Designing a minibinder against an HD superfamily hydrolase from Cytophagales

The target is an HD superfamily hydrolase from Cytophagales, possibly one domain of it: MDSNTKVTKNNFEGANFLLVSWVDMVANFSLPEDKDVEIFTLLGIQYKEDTRHYHNWEHVKTMLKGLYDYPDRINDILSIELAIWFHDSIYVPLRKDNESRSAKFFHEQLSLYLPIERVRKVMNYIEATKSHSKTTDKDLQVLLDLDLAILGQPKKIYQKYSQQVREEFGYVPNFLYKRGRKLVLKIFLDKATIYQTSFFKEKLEEQARENIQDELDSL
The starting minibinder, and the first reference, is: MTELQEFVLFLRRRFGRDFEGRNPEAAERLNALMDDILSGTLTPEQARDELEAIRDAWRASGALRRDRRLFRVLYYFLNYFYLNDDDFFFFDDD

Folding the sequences together gives this model.
């Protein structure tokens, strides 16, 4: 990412940051005619679905801002960008295959226009956001930590996120939601570390564990 | 510099001024709007109104179907306004 692109993006707020980020990213490949517009429209329809209280444009924007502000070396920023844009493109609460469906959607939209190695890498990155399993791929570590950065935010921001997730599962009775949420939160607390990069561990690990324990105690 | 002026400069950097379009009159009108924005003579609301008038005129003339580069610029330019209003603009016409 050159410095001109980074500075230009920082001058934009809200949804306009997304527009500029998208246009700059797609300039890195040759797309026919208005394919970039077609894909952005499809992503917009998905991320603006009325049922998406957390897994929406704001989530994509937050991850992209974190990526561009990340202080250490990134070897393949384009693959991380692509994964961020697509990783929640398909999202139906309670489905077990959202990440695989999102990877398939990425493949359907862009596989003809990217080298096959990049297609496979981005699909693997999207699928990895399901479990955030430990990896030695330093670029993937950044993607996974960006996806989990919300956990380590100040308490008020975490509580808003937690409420937004509850709202996405609004049709689920409280006792079932609490049971499932407890299981997810315990999985994070059982990890030796929630984050994989030194930067996110140092910045967010302690706060994330406190936030998760506080929510777990309240369920 | 306002966020709208920054966005217009961004569009110019990415798409240029000639738009390689089949409709020079449409491209000229859009460039005139961009020049007026950069000169500071328009409010964002006035710019949006003119952009929507350009969209309507181009749609009526068939320019959007004939010139997909102008369509792309218009799409992103309109969404600068619409996405921030909790809306989303797209052309679903042929």
């Amino acid at each position: 990412m050159d410095s001109n692109t980074k500075v230009t993006k920082n001058n934009f707020e809200g949804a306009n940051f997304l527009l500029v980020s998208w246009v700059d990213m797609v300039a890195n490949f040759s797309l026919p005619e208005d394919k970039d517009v077609e894909i952005f429209t499809l992503l917009g329809i998905q991320y603006k679905e009325d049922t998406r209280h957390y897994h929406n444009w704001e989530h994509v924007k937050t991850m992209l801002k974190g990526l561009y502000d990340y202080p250490d070396r990134i070897n393949d920023i384009l693959s991380i960008e692509l994964a961020i844009w697509f990783h929640d493109s398909i999202y139906v609460p309670l489905r077990k295959d959202n990440e695989s469906r999102s990877a398939k959607f990425f493949h359907e939209q862009l596989s003809l226009y990217l080298p096959i190695e990049r297609v496979r890498k981005v699909m693997n990155y999207i699928e990895a956001t399901k479990s955030h399993s430990k990896t030695t791929d330093k670029d993937l570590q950044v993607l996974l930590d960006l996806d989990l950065a919300i956990l380590g935010q100040p308490k008020k921001i975490y509580q808003k996120y937690s409420q937004q997730v509850r709202e996405e599962f609004g049709y689920v009775p409280n006792f079932l939601y609490k049971r499932g949420r407890k299981l997810v939160l315990k999985i994070f607390l059982d990890k030796a570390t929630i984050y994989q990069t030194s930067f996110f561990k140092e910045k967010l690990e302690e706060q994330a564990r406190e936030n998760i324990q506080d929510e777990l105690d309240s369920l | 510099m306002t966020e709208l002026q920054e966005f217009v400069l961004f569009l110019r950097r990415r798409f240029g001024r000639d738009f390689e379009g089949r409709n020079p009159e449409a491209a000229e009108r859009l460039n005139a709007l961009m020049d007026d924005i950069l000169s500071g003579t328009l409010t964002p609301e006035q710019a949006r109104d003119e952009l929507e008038a350009i969209r309507d005129a181009w749609r009526a003339s068939g320019a959007l179907r004939r010139d997909r580069r102008l369509f792309r610029v218009l799409y992103y330019f309109l969404n600068y306004f619409y996405l921030n209003d909790d809306d989303f603009f797209f052309f679903d016409d042929d």

Every structure and every outcome described here is a computational prediction; none was measured in an assay.

1. The first variant carries E6L, R13W, Y75W and F90T. On the binder's helix 1, E6 packs against target F12 and R13 only grazes T8. On helix 4, Y75 packs on target V37 and F40 and hydrogen-bonds to T41, while F90, in the C-terminal tail, also rests on T41. This variant is a far poorer predicted binder, so the reference stays. W75 still covers V37 and F40 but no longer bonds to T41, T90 has no steady contact, and Y76 loses its hydrogen bond to target W22. L6 reaches N11 and F12, and W13 packs on M1. The lost polar contacts on helix 4 may outweigh the added greasy ones, though four edits changed together.

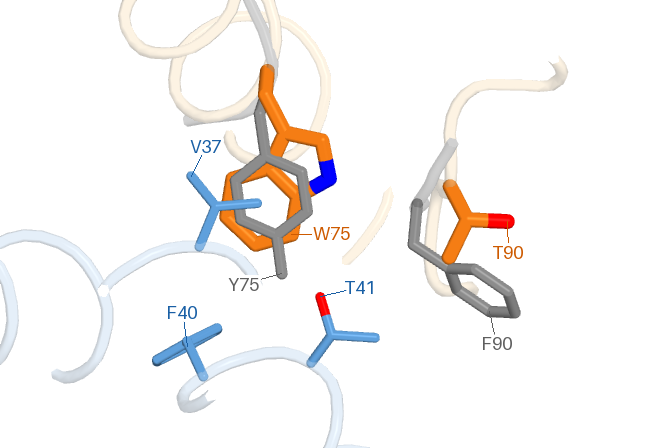
Close-up of Y75W and F90T, with the old side chains in gray, the new ones in orange and target V37, F40 and T41 in blue. Dashes in these pictures mark polar contacts in a single prediction; the text follows the consensus of the predictions, so the two can differ.

2. Y75D and N79H both fall on helix 4. In the reference, Y75 makes the V37, F40 and T41 contacts just described, and N79 packs on target L19. The modelled interface deteriorates greatly, and neither edit is kept. D75 touches only V37, whereas H79 gains F40 and a hydrogen bond to T41. Elsewhere, E3 loses F12 and its bond to the backbone of E13. A small, charged aspartate is probably a weak partner for the nonpolar V37 and F40, but the pair cannot be separated.

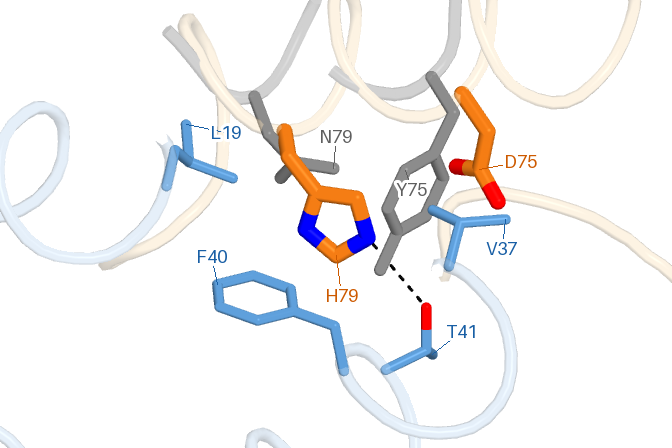
Close-up of Y75D and N79H beside target L19, V37, F40 and T41.

3. Next come E3Y, near the start of helix 1, and Y76K, on helix 4. The side chain of E3 hydrogen-bonds to target N16 and to the backbone of E13, and it packs on F12. Y76 packs on W22, V23 and V37 and hydrogen-bonds to W22 and D36. The variant is a far poorer predicted binder, and the reference is unchanged. The model settles on no reliable pose, so there are no new contacts to read. Lysine lacks the aromatic ring that Y76 lays on W22 and V23, which may contribute.

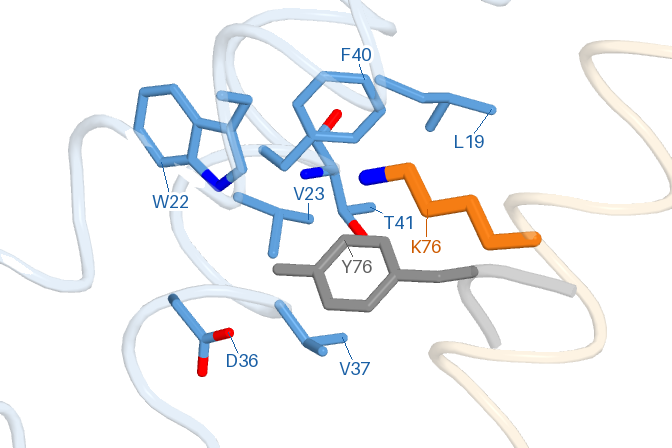
Close-up of Y76K, laid onto the reference's pose, with target L19, W22, V23, D36, V37, F40 and T41.

4. This variant pairs E6F with Y76E. E6 packs on target F12, and Y76 holds the W22, V23, D36 and V37 contacts given above. The prediction is again far poorer than the reference, which stands. With no dependable pose, the new contacts are unknown. Glutamate at 76 would bring negative charge close to target D36, a likely source of repulsion, but the share owed to E6F is unresolved.

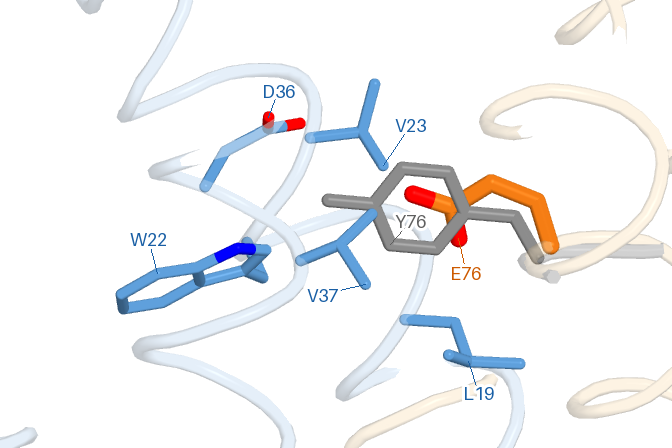
Close-up of Y76E, laid onto the reference's pose, with target L19, W22, V23, D36 and V37.

5. R72L lies on helix 4 and F90E in the tail. R72 packs on target D34 and V37 and forms a salt bridge with D36; F90 packs on T41. Predicted binding falls far below the reference, and both edits are dropped. Once more the model commits to no pose. Leucine cannot pair with the acidic D36, so the lost charge is a plausible cause, with F90E as a possible accomplice.

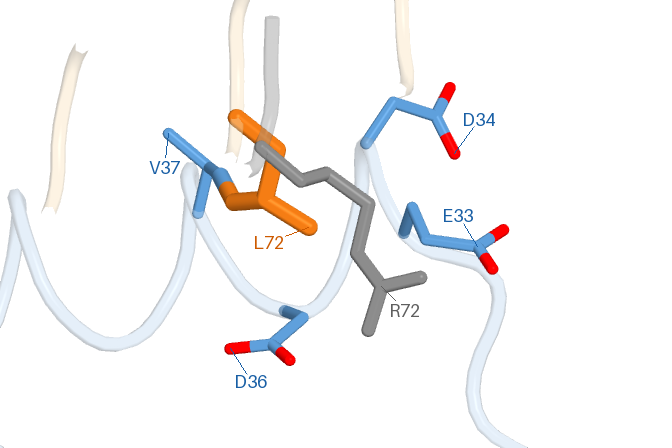
Close-up of R72L beside target E33, D34, D36 and V37.

6. Four edits arrive together: E3H and F15L on helix 1, F71L on helix 4, and D86A in the tail. E3 has its contacts with F12, E13 and N16; F15 packs on target V23; F71 packs on D34 and V37; D86 just brushes K48. As a predicted binder the variant is far poorer, and the reference holds. H3 and L15 only skim their old neighbors, L71 has no steady contact, and A86 still brushes K48. R69 gains a salt bridge with target E33. The smaller side chains at 15 and 71 probably cover less of the target, though no single edit can be blamed.

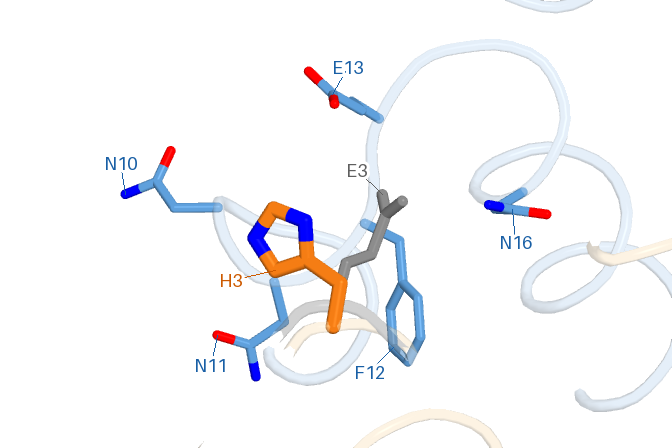
Close-up of E3H beside target N10, N11, F12, E13 and N16.

7. R17P, E20Q, R69K and Y80F make up this variant. R17 on helix 1, E20 in the loop after it and R69 on helix 4 have no steady contact with the target, while Y80 on helix 4 packs on target N16. Here the modelled interface improves, and the variant becomes the new reference, carrying all four edits. P17, Q20 and K69 still have no steady contact, and F80 packs on N16 as the tyrosine did. The contacts therefore do not explain the gain, nor show which edit brings it.

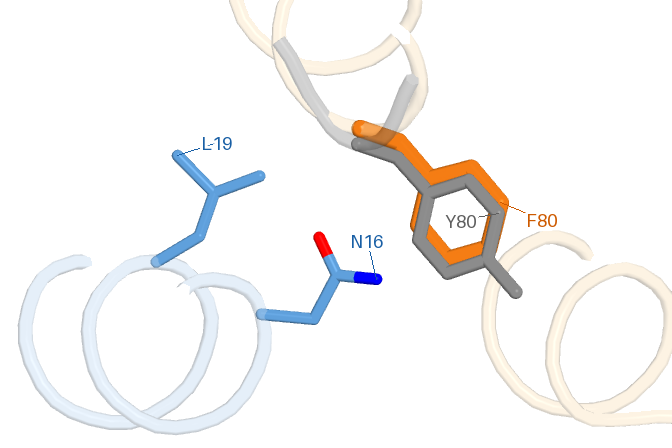
Close-up of Y80F beside target N16 and L19.

8. Q46E is on helix 3, away from the target, and F71R is on helix 4, where F71 packs on target D34 and V37. The result is a better predicted binder, and both edits join the reference. E46 still touches nothing, while R71 forms a salt bridge with D34. K69 now packs on E33. On helix 1, E3 gives up F12 and the backbone of E13 for a hydrogen bond from its own backbone to N16, and F7 moves from F12 to N16. A positive charge facing an acidic residue is a likely benefit, although Q46E was not tested apart.

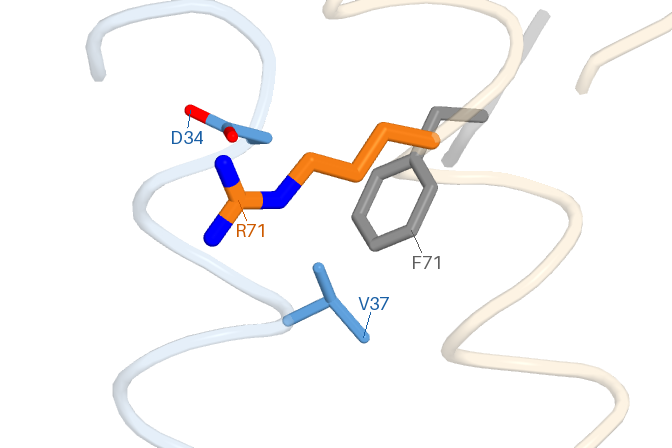
Close-up of F71R beside target D34 and V37.

9. Now E6K is combined with L51A. In the current reference E6 only skims target F12 and N16, and L51, on helix 3, has no target contact. The variant is a poorer predicted binder, and the reference remains. Yet K6 packs on F12 and hydrogen-bonds to the backbone of N11, and the side chain of E3 regains bonds to N16 and the backbone of E13. More contacts accompany a poorer prediction, so the contacts do not account for it; L51A may matter within the binder itself.

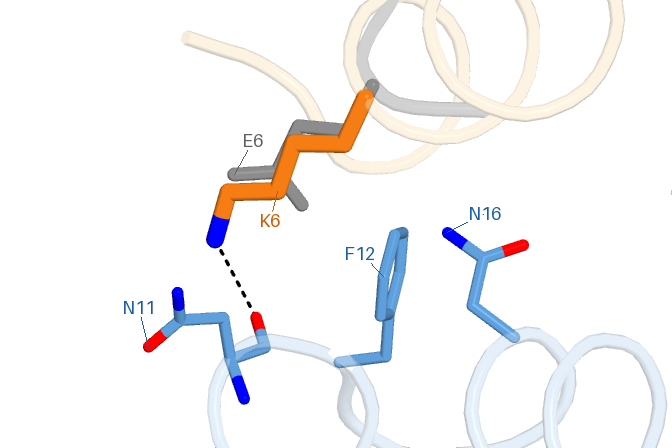
Close-up of E6K beside target N11, F12 and N16.

10. Y76W and L83I both alter helix 4. Y76 packs on target W22, V23, D36 and V37, with hydrogen bonds to W22 and D36; L83 packs on A15, L19, F40 and W57. The modelled interface deteriorates greatly, leaving the reference as it was. W76 adds L19 and F40 and keeps the D36 bond but loses the one to W22. I83 loses W57, and its backbone bonds to K48. The whole pose shifts, perhaps because tryptophan is too bulky for this site, though L83I could also contribute.

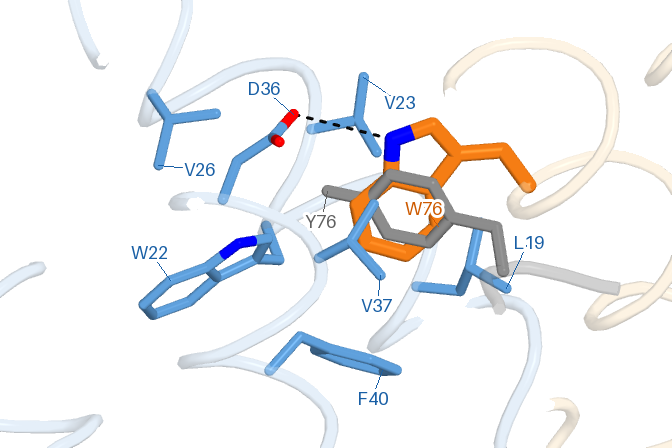
Close-up of Y76W beside target L19, W22, V23, V26, D36, V37 and F40.

11. F90L and F91Y change neighboring tail residues. F90 packs on target T41, and F91 on T41 and I45. The variant is about level with the reference, which is retained. L90 merely grazes T41, and Y91 keeps T41 but leaves I45. These thinner contacts seem to cost little, which suggests that the tail's aromatic packing contributes modestly here.

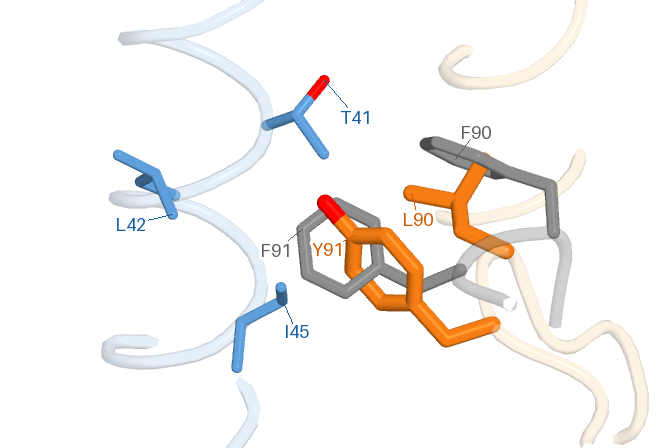
Close-up of F90L and F91Y beside target T41, L42 and I45.

12. This variant has E6V on helix 1, R72Q and Y82L on helix 4, and F90I in the tail. E6 skims F12 and N16. R72 packs on D34 and V37, forms a salt bridge with D36 and hydrogen-bonds to the backbone of E33. Y82 packs on G44 and K48, its backbone bonding to K48, and F90 packs on T41. The outcome is a far poorer predicted binder, and none of the four is adopted. Q72 keeps D34 and a hydrogen bond to D36 but loses V37 and E33. V6 packs on F12, while L82 and I90 barely meet K48 and T41. Neutral glutamine cannot replace arginine's charge, one probable factor among several.

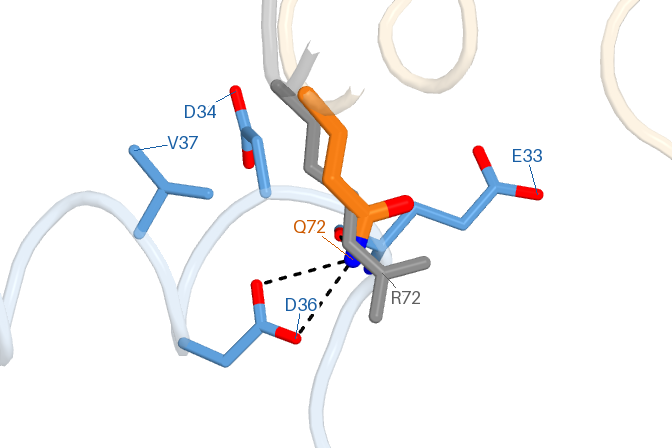
Close-up of R72Q beside target E33, D34, D36 and V37.

13. Y76R and Y82N replace two helix 4 tyrosines. Y76 has its contacts with W22, V23, D36 and V37, and Y82 those with G44 and K48. Predicted binding is far poorer, and the reference continues unchanged. No trustworthy pose emerges, so new contacts cannot be described. Arginine offers a charge that could suit D36, but not an aromatic ring for W22 and V23; the loss of aromatic surface at both positions is a reasonable suspect.

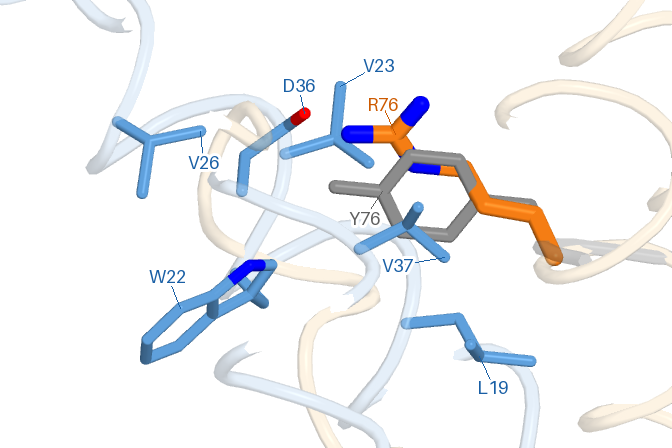
Close-up of Y76R, laid onto the reference's pose, with target L19, W22, V23, V26, D36 and V37.

14. R68N sits at the start of helix 4, and D85F in the tail. R68 packs on target D34 and forms a salt bridge with it, while D85 scarcely meets K48. This is a poorer predicted binder, so the reference is kept. N68 packs on E33 instead, without a salt bridge, and F85 meets K48 no more closely than before. Losing a positive charge beside D34 probably hurts, with D85F an untested partner.

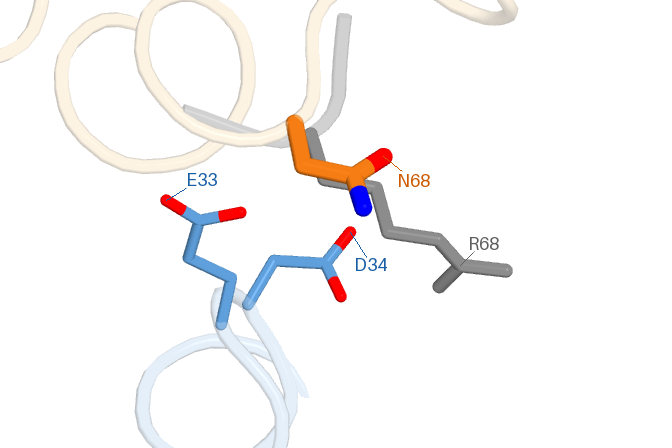
Close-up of R68N beside target E33 and D34.

15. R72A and N84M are both on helix 4. R72 holds D36 by a salt bridge, along with its E33, D34 and V37 contacts; N84 lightly touches A15. The variant proves a far poorer predicted binder, and the reference survives. A72 only brushes E33, D34 and V37. M84 packs on A15, as does F80, and E3 hydrogen-bonds to the backbone of A15. On helix 1, R14 loses its salt bridge with D24 and F15 its packing on V23. Alanine's small, neutral side chain likely gives up most of what R72 supplies, though M84 may have disturbed helix 1.

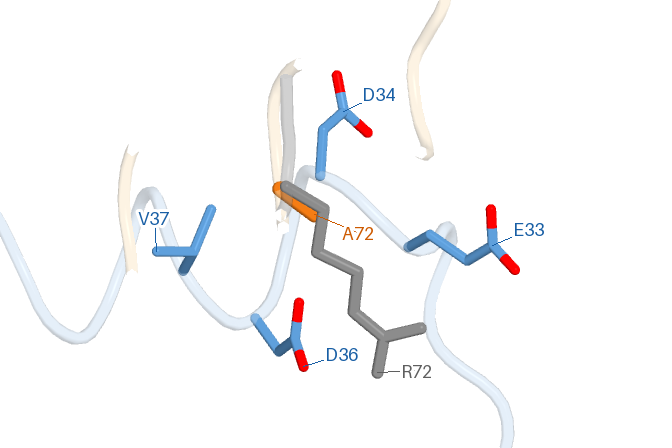
Close-up of R72A beside target E33, D34, D36 and V37.

16. Y75R and Y76F are adjacent on helix 4. Y75 now packs only on target V37, while Y76 has its packing on W22, V23, D36 and V37 and its hydrogen bonds to W22 and D36. The modelled interface deteriorates greatly, and the reference does not change. The model finds no convincing pose. Phenylalanine keeps the ring at 76 but lacks the hydroxyl, so lost hydrogen bonding may matter; Y75R prevents a firm conclusion.

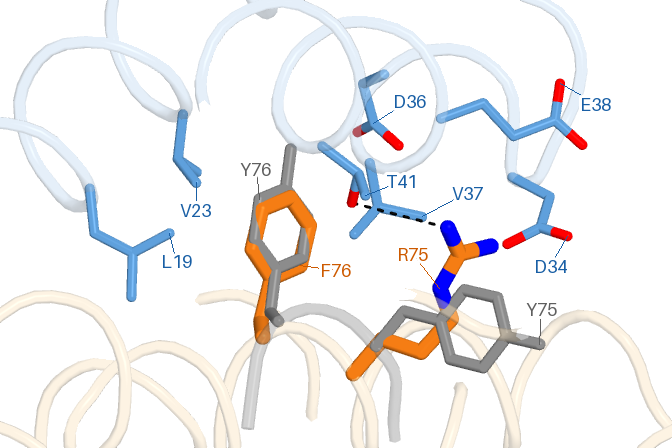
Close-up of Y75R and Y76F beside target L19, V23, D34, D36, V37, E38 and T41.

17. R13E is on helix 1, where R13 has no steady target contact, and F90P is in the tail, where F90 packs on T41. Together they give a better predicted binder, and both pass into the new reference. Neither E13 nor P90 has a steady contact. Elsewhere, R72 adds packing on D36, and F89 packs on I45. Perhaps proline's smaller side chain lets F89 settle, but the contacts do not show which edit helps.

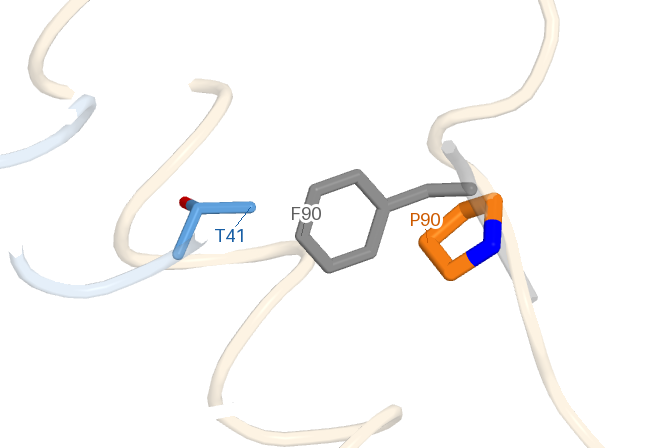
Close-up of F90P beside target T41.

18. E3I and R72P are tried on this reference. E3 hydrogen-bonds through its backbone to target N16, and R72 packs on D34, D36 and V37, with its salt bridge to D36 and bond to the backbone of E33. The variant is a far poorer predicted binder, and the reference stays. I3 keeps the backbone bond, but P72 packs only on E33. R68 no longer packs on D34, nor K69 on E33. Proline has no charge to offer D36, which fits the result, although E3I may also play a part.

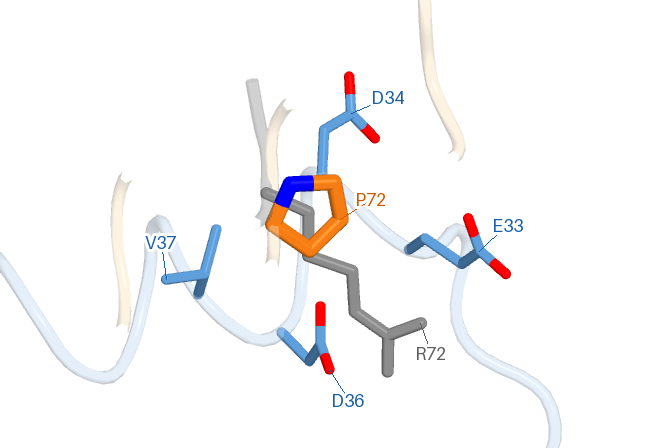
Close-up of R72P beside target E33, D34, D36 and V37.

The overall best is therefore the variant from trial 17, which joins R13E and F90P to the earlier R17P, E20Q, Q46E, R69K, F71R and Y80F. It is a far better predicted binder than the starting design.

The best design is: MTELQEFVLFLRERFGPDFQGRNPEAAERLNALMDDILSGTLTPEEARDELEAIRDAWRASGALRRDRKLRRVLYYFLNFFYLNDDDFFPFDDD

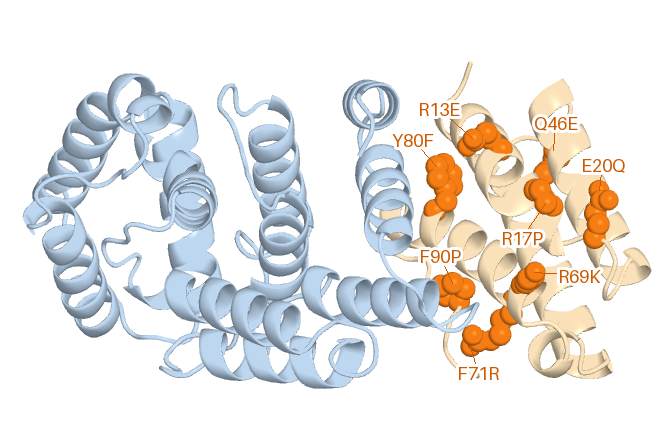
The whole complex, with the target in pale blue, the binder in pale orange and the side chains that differ from the start as orange spheres.

What this target wants from a binder, as far as these predictions go, is positive charge at one end of helix 4 and well-fitted aromatic and aliphatic packing along the rest. Arginines at 68, 71 and 72 face target E33, D34 and D36. Position 72 looks the most demanding: leucine, glutamine, alanine and proline all accompany far poorer predictions, though never alone. At 76 the predictions favor tyrosine, which combines a ring for W22 and V23 with hydrogen bonds to W22 and D36; lysine, glutamate, arginine, tryptophan and phenylalanine all fare far worse, again always in company. Y75, Y82 and L83 are best kept, to cover V37, the G44 to K48 stretch, and the pocket of A15, L19, F40 and W57.

Helix 1 supplies F7, F10 and F15 for L19, V20 and V23, and R14 for D24. Large nonpolar side chains suit the first three and a positive one the last, a lesson drawn mainly from the modelled contacts, since only F15 was edited. Glutamate is the safer choice at 3 and 6, though the contacts do not fully explain why. The tail is more forgiving: at 90, leucine roughly holds level and proline appears in a better variant, while threonine, glutamate and isoleucine appear only in far poorer, multiply edited ones. The predictions favor avoiding lost positive charge near the acidic patch, any replacement of Y76, and the assumption that more contacts mean a better binder.